Substitutions in a minibinder against a carrier domain-containing protein

The target is a carrier domain-containing protein, possibly represented here by a single domain. Its site is largely helical, with exposed hydrophobic side chains among acidic and basic ones.

Target sequence: MRVSTEELAVLWKEMLGDEADLNTGFIANGGDSLKAVLLADRIFKLTGQELDYLEILEAPDAATLFRTVLAGGRD

Starting design, an 88-residue minibinder: SMSLREFIVEAIKYGSPERIRRVLKGVFLFFVDVARHMSKDKAEEIYKKLEELLDEYEDKIKNNEDPEVKKEFGEKIAEVVEEIAAAR

In silico complex, binder last:
Amino acid sequence: MRVSTEELAVLWKEMLGDEADLNTGFIANGGDSLKAVLLADRIFKLTGQELDYLEILEAPDAATLFRTVLAGGRD
Amino acid sequence: SMSLREFIVEAIKYGSPERIRRVLKGVFLFFVDVARHMSKDKAEEIYKKLEELLDEYEDKIKNNEDPEVKKEFGEKIAEVVEEIAAAR
């Protein structure tokens, strides 16, 4: 179950829109608690990782969130 | 690309009971945030629909793994979410 930055960026933009900025946070890009829960579910389906939706809301940018996901993903 | 409705239905159709509960919590939190801008009557109307969803989850969904039953539940959740969004 290898996941890439590119796959995570696709999910981020699918949830927030094609114009979503990877350099700002989830809320700044129009995210909300429901969208955060739904993104956490998709990440769980891709990686098996349990993320709390608050980790998504609180990440300062997509790169920080992606680092968390990538650090946790192991076969 | 997937719409919000599609994200919701997929999450519910294939979700464990715990993940479905998390989605319902997310819907409630979204409602609370938007309700600040609703009339009292509209907020009460939507809150009753959210109570009905929670009752259905507890009574039918958390013990039922049939994807089609869960898909129908997901569609109900999506309809309430769309009502909340429209009231924003």
């Amino acid at each position: 179950m290898r996941v890439s930055t590119e796959e995570l960026a696709v999910l981020w933009k699918e949830m927030l829109g094609d114009e979503a900025d990877l350099n700002t946070g989830f809320i700044a890009n129009g995210g909300d608690s429901l969208k955060a829960v739904l993104l956490a579910d998709r990440i769980f389906k891709l990686t098996g990782q349990e993320l709390d939706y608050l980790e998504i809301l609180e990440a300062p940018d997509a790169a920080t969130l992606f680092r968390t996901v990538l650090a946790g993903g192991r076969d | 690309s997937m719409s919000l409705r599609e994200f919701i239905v997929e999450a519910i159709k294939y979700g464990s009971p715990e993940r479905i509960r998390r989605v319902l919590k997310g819907v409630f939190l979204f409602f609370v945030d938007v309700a600040r801008h609703m009339s009292k009557d509209k907020a009460e109307e939507i809150y009753k629909k959210l109570e009905e969803l929670l009752d259905e989850y507890e009574d039918k969904i958390k013990n039922n793994e049939d994807p089609e039953v869960k898909k129908e539940f997901g569609e109900k959740i999506a309809e309430v979410v769309e009502e909340i969004a429209a009231a924003r």

The binder meets the site mainly through helices 1 and 2. All structures and outcomes here come from computation, and no affinity has been measured. Each round is compared with the working design, the best so far, which begins as the starting design. Substitutions always refer to the binder.

Round 1. R19Y+F30E+V81A. Binder Arg19 forms salt bridges with target Asp41 and Glu50 and rests on Phe44. Binder Phe30 and Val81 both cover target Leu34, with Phe30 also touching Asp32. The modelled interface deteriorates sharply, leaving no reliable placement. Lost charge pairing and reduced hydrophobic cover could both contribute.

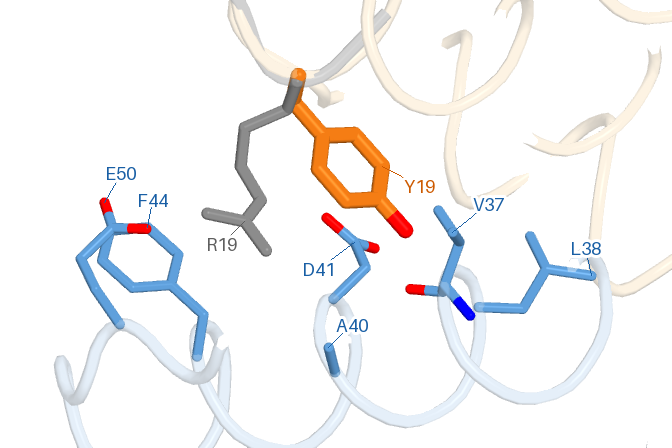
R19Y overlaid on the earlier pose near target Asp41, Phe44 and Glu50, with old side chains gray, new ones orange and target residues blue. Only one of the repeated predictions is pictured each time, with dashes for its possible hydrogen bonds; the description keeps to bonds found in a majority of the models.

Round 2. F28K. Binder Phe28, in helix 2, has no consistent target contact. The substitution is predicted to boost binding and enters the working design. Lys28 makes no steady contact either, but binder Glu10 gains a salt bridge with target Arg42, while binder Val23 leaves target Leu38. The benefit is presumably indirect.

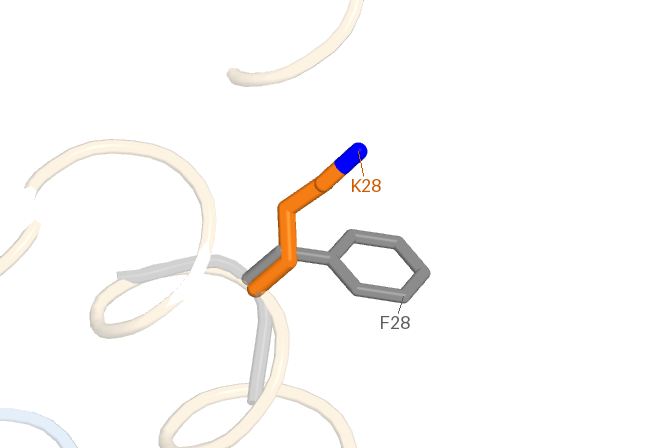
F28K, with no target residue close enough to draw.

Round 3. A11D+R19N+L29S. Binder Ala11 grazes target Leu38, Asp41 and Lys45, Arg19 holds its two salt bridges, and Leu29 lies against target Ser33 and Tyr53. Predicted binding is greatly reduced. Asp11 pairs with target Arg42 and Lys45 but sits near the like-charged Asp41, while Asn19 and Ser29 make only faint contact. The new pairs apparently cannot offset repulsion and lost contacts.

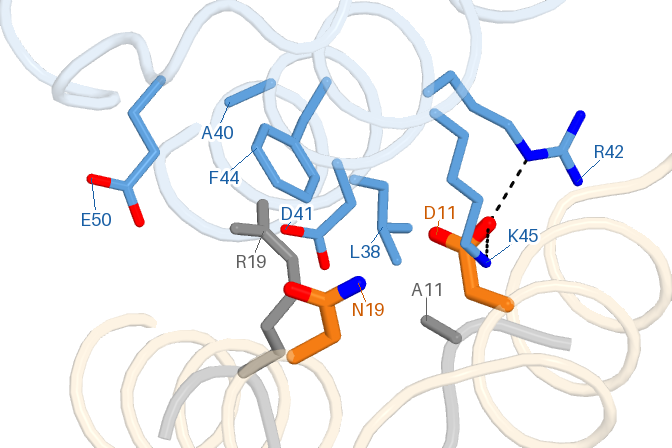
A11D and R19N near target Leu38, Asp41, Arg42, Lys45 and Glu50.

Round 4. I8F+R22Y. Binder Ile8 sits against target Leu38, and binder Arg22 pairs with target Glu50. The variant scores far below the working design, and its position on the target is uncertain. Either aromatic ring may be too bulky for its place.

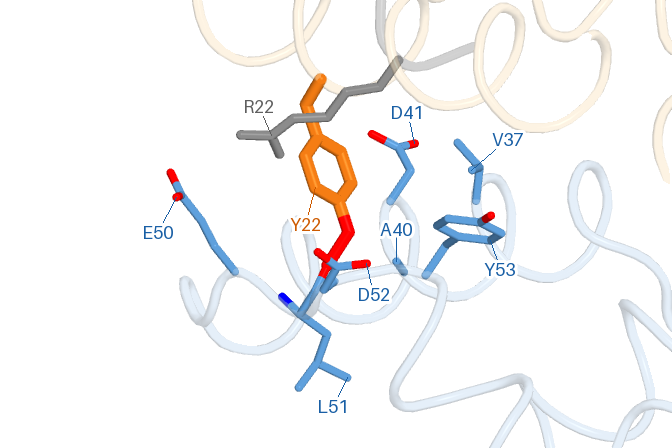
R22Y near target Val37, Glu50 and Tyr53.

Round 5. E10D+V27L. Binder Glu10 pairs with target Arg42, and binder Val27 contacts target Leu34. The modelled interface improves, and both substitutions are carried forward. Asp10 bridges to target Arg42 and Lys45, despite the nearby Asp41. Leu27 only brushes target Leu34, while binder Leu4 gains contact with target Lys35. The extra charge pair may help, though neither substitution is tested alone.

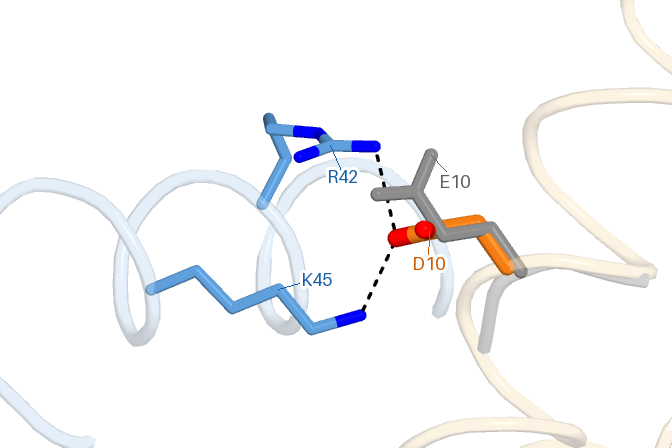
E10D beside target Arg42 and Lys45.

Round 6. M2L+L4V+D10N. Binder Met2, in a loop, skims target Glu14 and Arg42, Leu4 leans on target Lys35, and Asp10 pairs with target Arg42 and Lys45. This variant is expected to be a much weaker binder, with no dependable pose. Asparagine cannot form salt bridges and valine has less reach than leucine, so either could be involved.

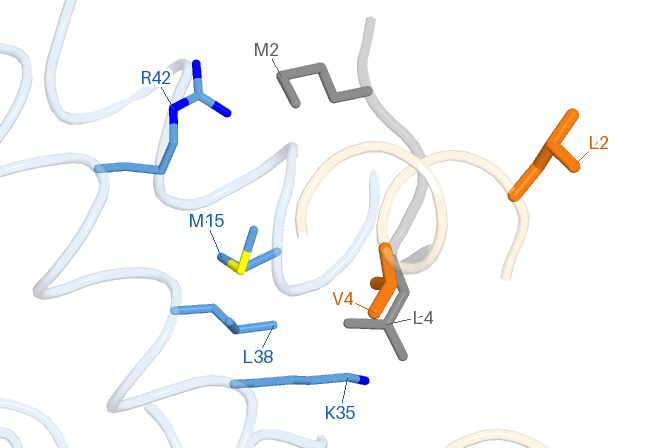
L4V and M2L near target Met15, Lys35, Leu38 and Arg42.

Round 7. F7M+R19M+R22A. Binder Phe7 covers target Glu14, Met15 and Arg42, while binder Arg19 and Arg22 supply the salt bridges to target Asp41 and Glu50. Predicted binding is essentially unchanged, so the working design stays. Met7 keeps target Glu14 and Met15, Met19 lies against Asp41, and Ala22 grazes Val37. Binder Asp10 loses its bridge to target Arg42. Methionine packing may compensate for the missing charge pairs.

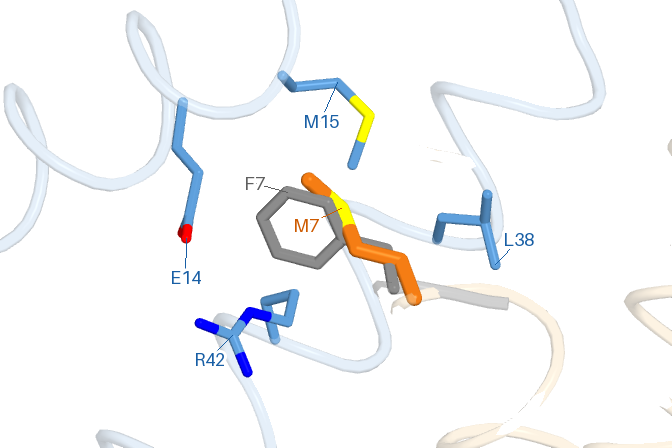
F7M near target Glu14, Met15, Leu38 and Arg42.

Round 8. R19Q. Binder Arg19 engages target Asp41, Phe44 and Glu50. The substitution is predicted to diminish binding. Gln19 retains only packing against target Asp41. Since methionine is tolerated in round 7, albeit with other changes, charge may not be the whole explanation. Glutamine offers neither arginine's charge nor methionine's hydrophobicity.

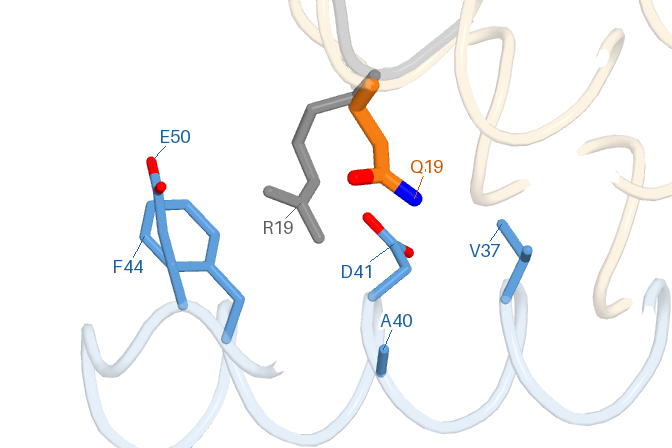
R19Q near target Asp41, Phe44 and Glu50.

Round 9. D10E+R22L+F30A. Binder Asp10 pairs with target Arg42 and Lys45, Arg22 with target Glu50, and Phe30 covers target Asp32 and Leu34. The modelled interface deteriorates severely, and no trustworthy arrangement emerges. Earlier designs dock with Glu10, and round 7 does without Arg22, so removing the ring from target Leu34 is a plausible but unisolated cause.

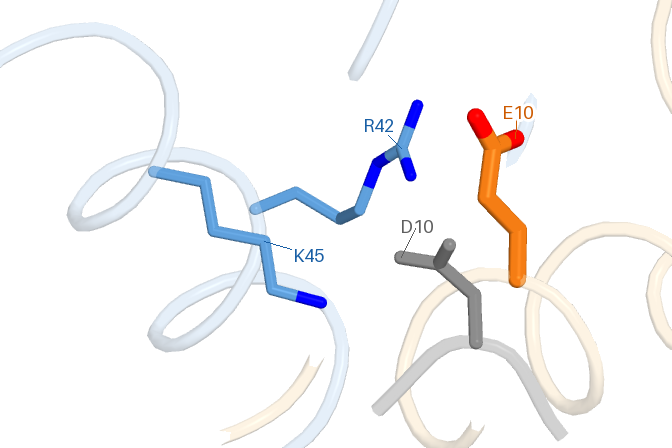
D10E beside target Arg42 and Lys45.

Round 10. Y14P+R19K+L27I. Binder Tyr14 has no steady target contact, Arg19 bridges target Asp41 and Glu50, and Leu27 brushes target Leu34. The variant scores well below the working design. Ile27 packs against target Leu34, but Lys19 keeps only Phe44 and forms neither salt bridge. Binder Leu4 and Asp10 lose target Lys35 and Lys45, respectively, perhaps because proline distorts helix 1.

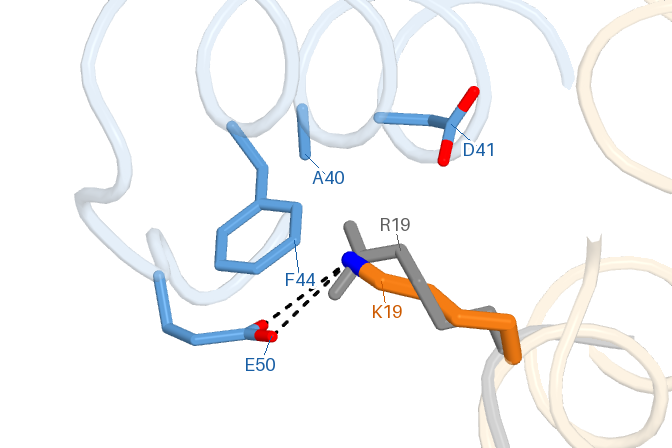
R19K near target Asp41, Phe44 and Glu50.

Round 11. S1D+G26P. Binder Ser1 lightly touches target Glu14, and binder Gly26 lies close to target Ser33, Leu34 and Val37. Predicted binding is greatly reduced, and the binder cannot be placed with confidence. Proline could disrupt helix 2 where it approaches the target, and Asp1 could repel target Glu14.

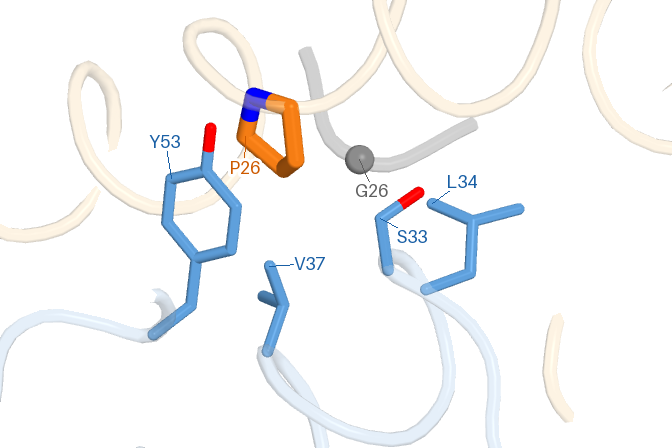
G26P near target Ser33, Leu34, Val37 and Tyr53.

Round 12. A11T+R22K+V81L. Binder Ala11 grazes target Leu38, Asp41 and Lys45, Arg22 pairs with target Glu50, and Val81, in helix 4, contacts target Leu34. A much weaker binder is expected. Thr11 meets target Leu38 and hydrogen-bonds to Arg42, Lys22 scarcely reaches Glu50, and Leu81 stays on Leu34. However, binder Arg19 loses target Glu50 and binder Phe30 loses target Leu34. The larger residues at 11 and 81 may displace existing contacts.

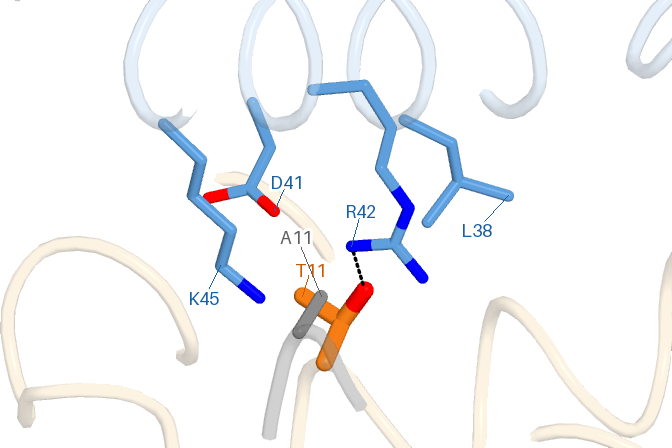
A11T near target Leu38, Asp41, Arg42 and Lys45.

Round 13. R22A. Binder Arg22 forms a salt bridge with target Glu50. Predicted binding stays about level, and the substitution is not kept. Ala22 just touches target Val37, and binder Arg19 comes off target Phe44. The Arg22 bridge appears dispensable, consistent with round 7.

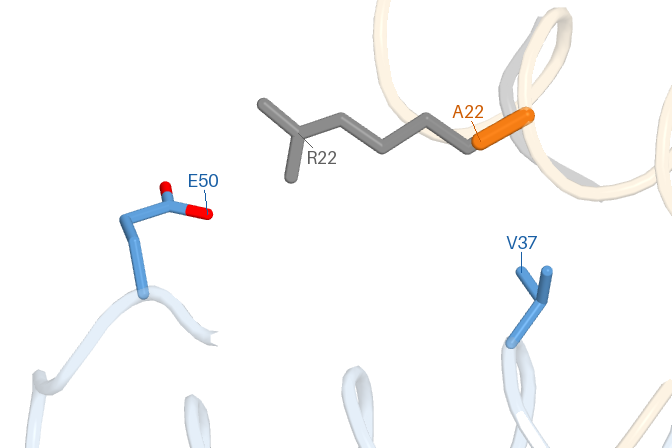
R22A near target Val37 and Glu50.

Round 14. F30W+R36G+E68D. Binder Phe30 covers target Asp32 and Leu34, whereas binder Arg36, in a loop, and Glu68, in helix 4, have no steady target contact. The variant scores above the working design and replaces it. Trp30 keeps both partners, binder Val23 gains target Val37, and binder Gly26 forms a backbone-to-backbone hydrogen bond with target Leu34. The larger ring may seat helix 2 better, although Gly36 and Asp68 could act indirectly.

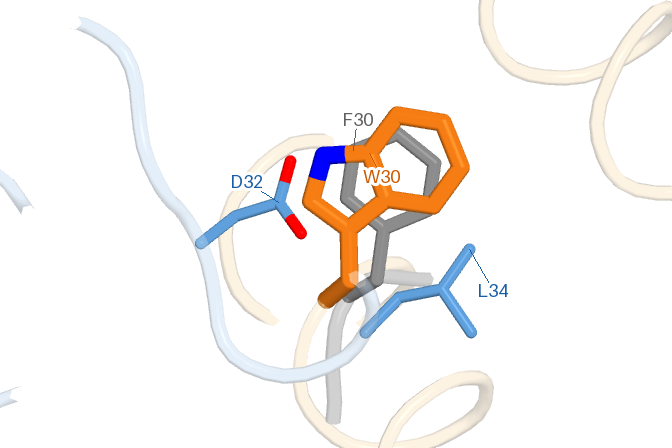
F30W beside target Asp32 and Leu34.

Round 15. K13Q+E83M. Neither binder Lys13, in helix 1, nor Glu83, in helix 4, contacts the target consistently. The modelled interface is about as good as before, and the working design stands. Gln13 and Met83 also lack steady contacts, which probably explains the indifference.

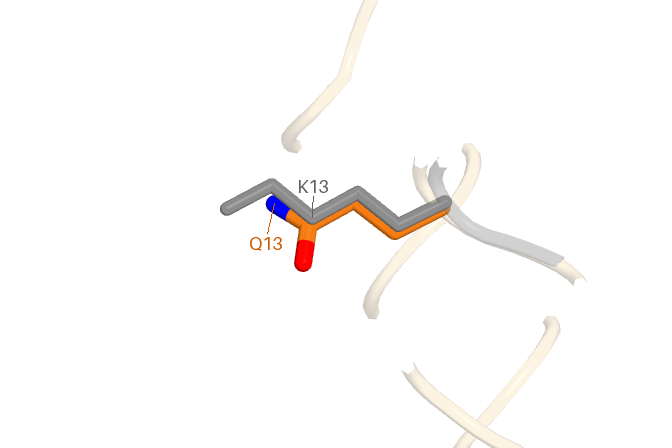
K13Q, with no target residue close enough to draw.

Round 16. Y14L+G26A+L29Q. Binder Tyr14 now grazes target Lys45, Gly26 hydrogen-bonds to the backbone of target Leu34, and Leu29 rests on target Ser33 and Tyr53. Together these substitutions are predicted to diminish binding greatly. Leu14 still grazes target Lys45, Ala26 meets Val37 but loses the hydrogen bond, and Gln29 only skims Ser33. The added methyl may hold the backbones apart, while glutamine seems a poor partner for the tyrosine ring.

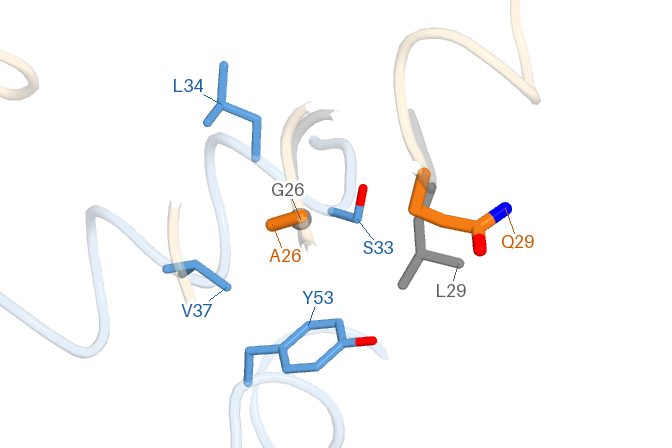
G26A and L29Q near target Ser33, Leu34, Val37 and Tyr53.

Round 17. I8S. Binder Ile8 lies against target Leu38. Predicted binding is drastically reduced, and no convincing pose remains. Small, polar serine probably cannot replace this hydrophobic contact, and it may also weaken the binder's own packing.

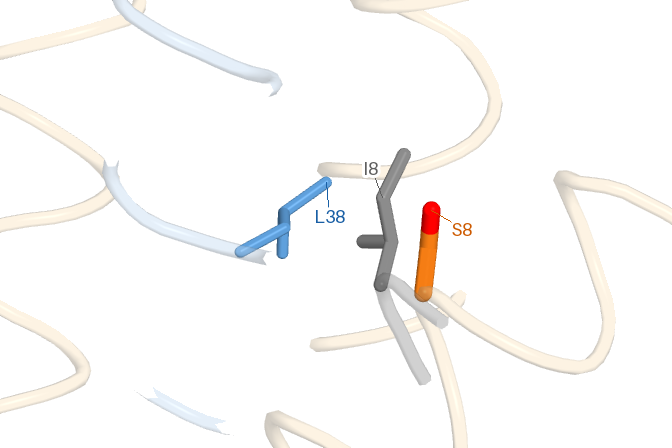
I8S overlaid on the earlier pose beside target Leu38.

Round 18. F7Y+A11F. Binder Phe7 covers target Glu14, Met15 and Arg42, and Ala11 sits close to target Leu38, Asp41 and Lys45. The modelled interface deteriorates greatly, with no well-defined placement. Phe11 may crowd a narrow gap, or the Tyr7 hydroxyl may be hard to accommodate.

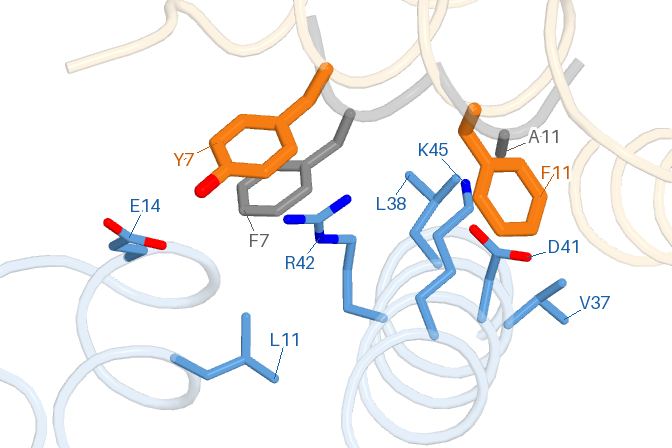
F7Y and A11F overlaid on the earlier pose near target Glu14, Leu38, Asp41, Arg42 and Lys45.

The best design overall comes from round 14 and carries E10D+V27L+F28K+F30W+R36G+E68D. It scores far above the starting design, and its interface is predicted with confidence.

Final design: SMSLREFIVDAIKYGSPERIRRVLKGLKLWFVDVAGHMSKDKAEEIYKKLEELLDEYEDKIKNNEDPDVKKEFGEKIAEVVEEIAAAR

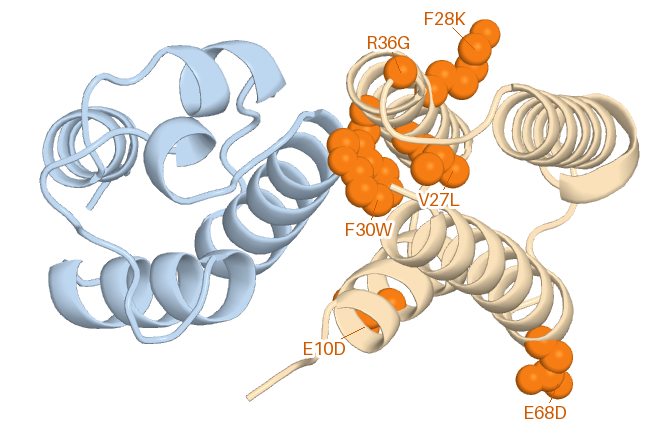
The final complex, with the target pale blue, the binder pale orange and side chains that differ from the start as orange spheres.

For this target, the predictions favor hydrophobic cover along the site: binder Ile8 on target Leu38, an aromatic residue at 30 and Val81 on target Leu34, Leu29 on target Tyr53, and Phe7, or possibly methionine, on target Glu14 and Met15. They also favor complementary charges, with binder Asp10 facing target Arg42 and Lys45, and binder Arg19 facing target Asp41 and Glu50. Binder Arg22 can give way to alanine, and Lys28 helps without a steady contact of its own.

Where the chains approach closely, the predictions favor keeping binder Ala11 and Gly26 small. They disfavor serine at 8 and glutamine at 19, each tested alone. Prolines in the contacting helices, polar residues at 29 and loss of the ring at 30 also look best avoided, although that evidence comes only from combined substitutions.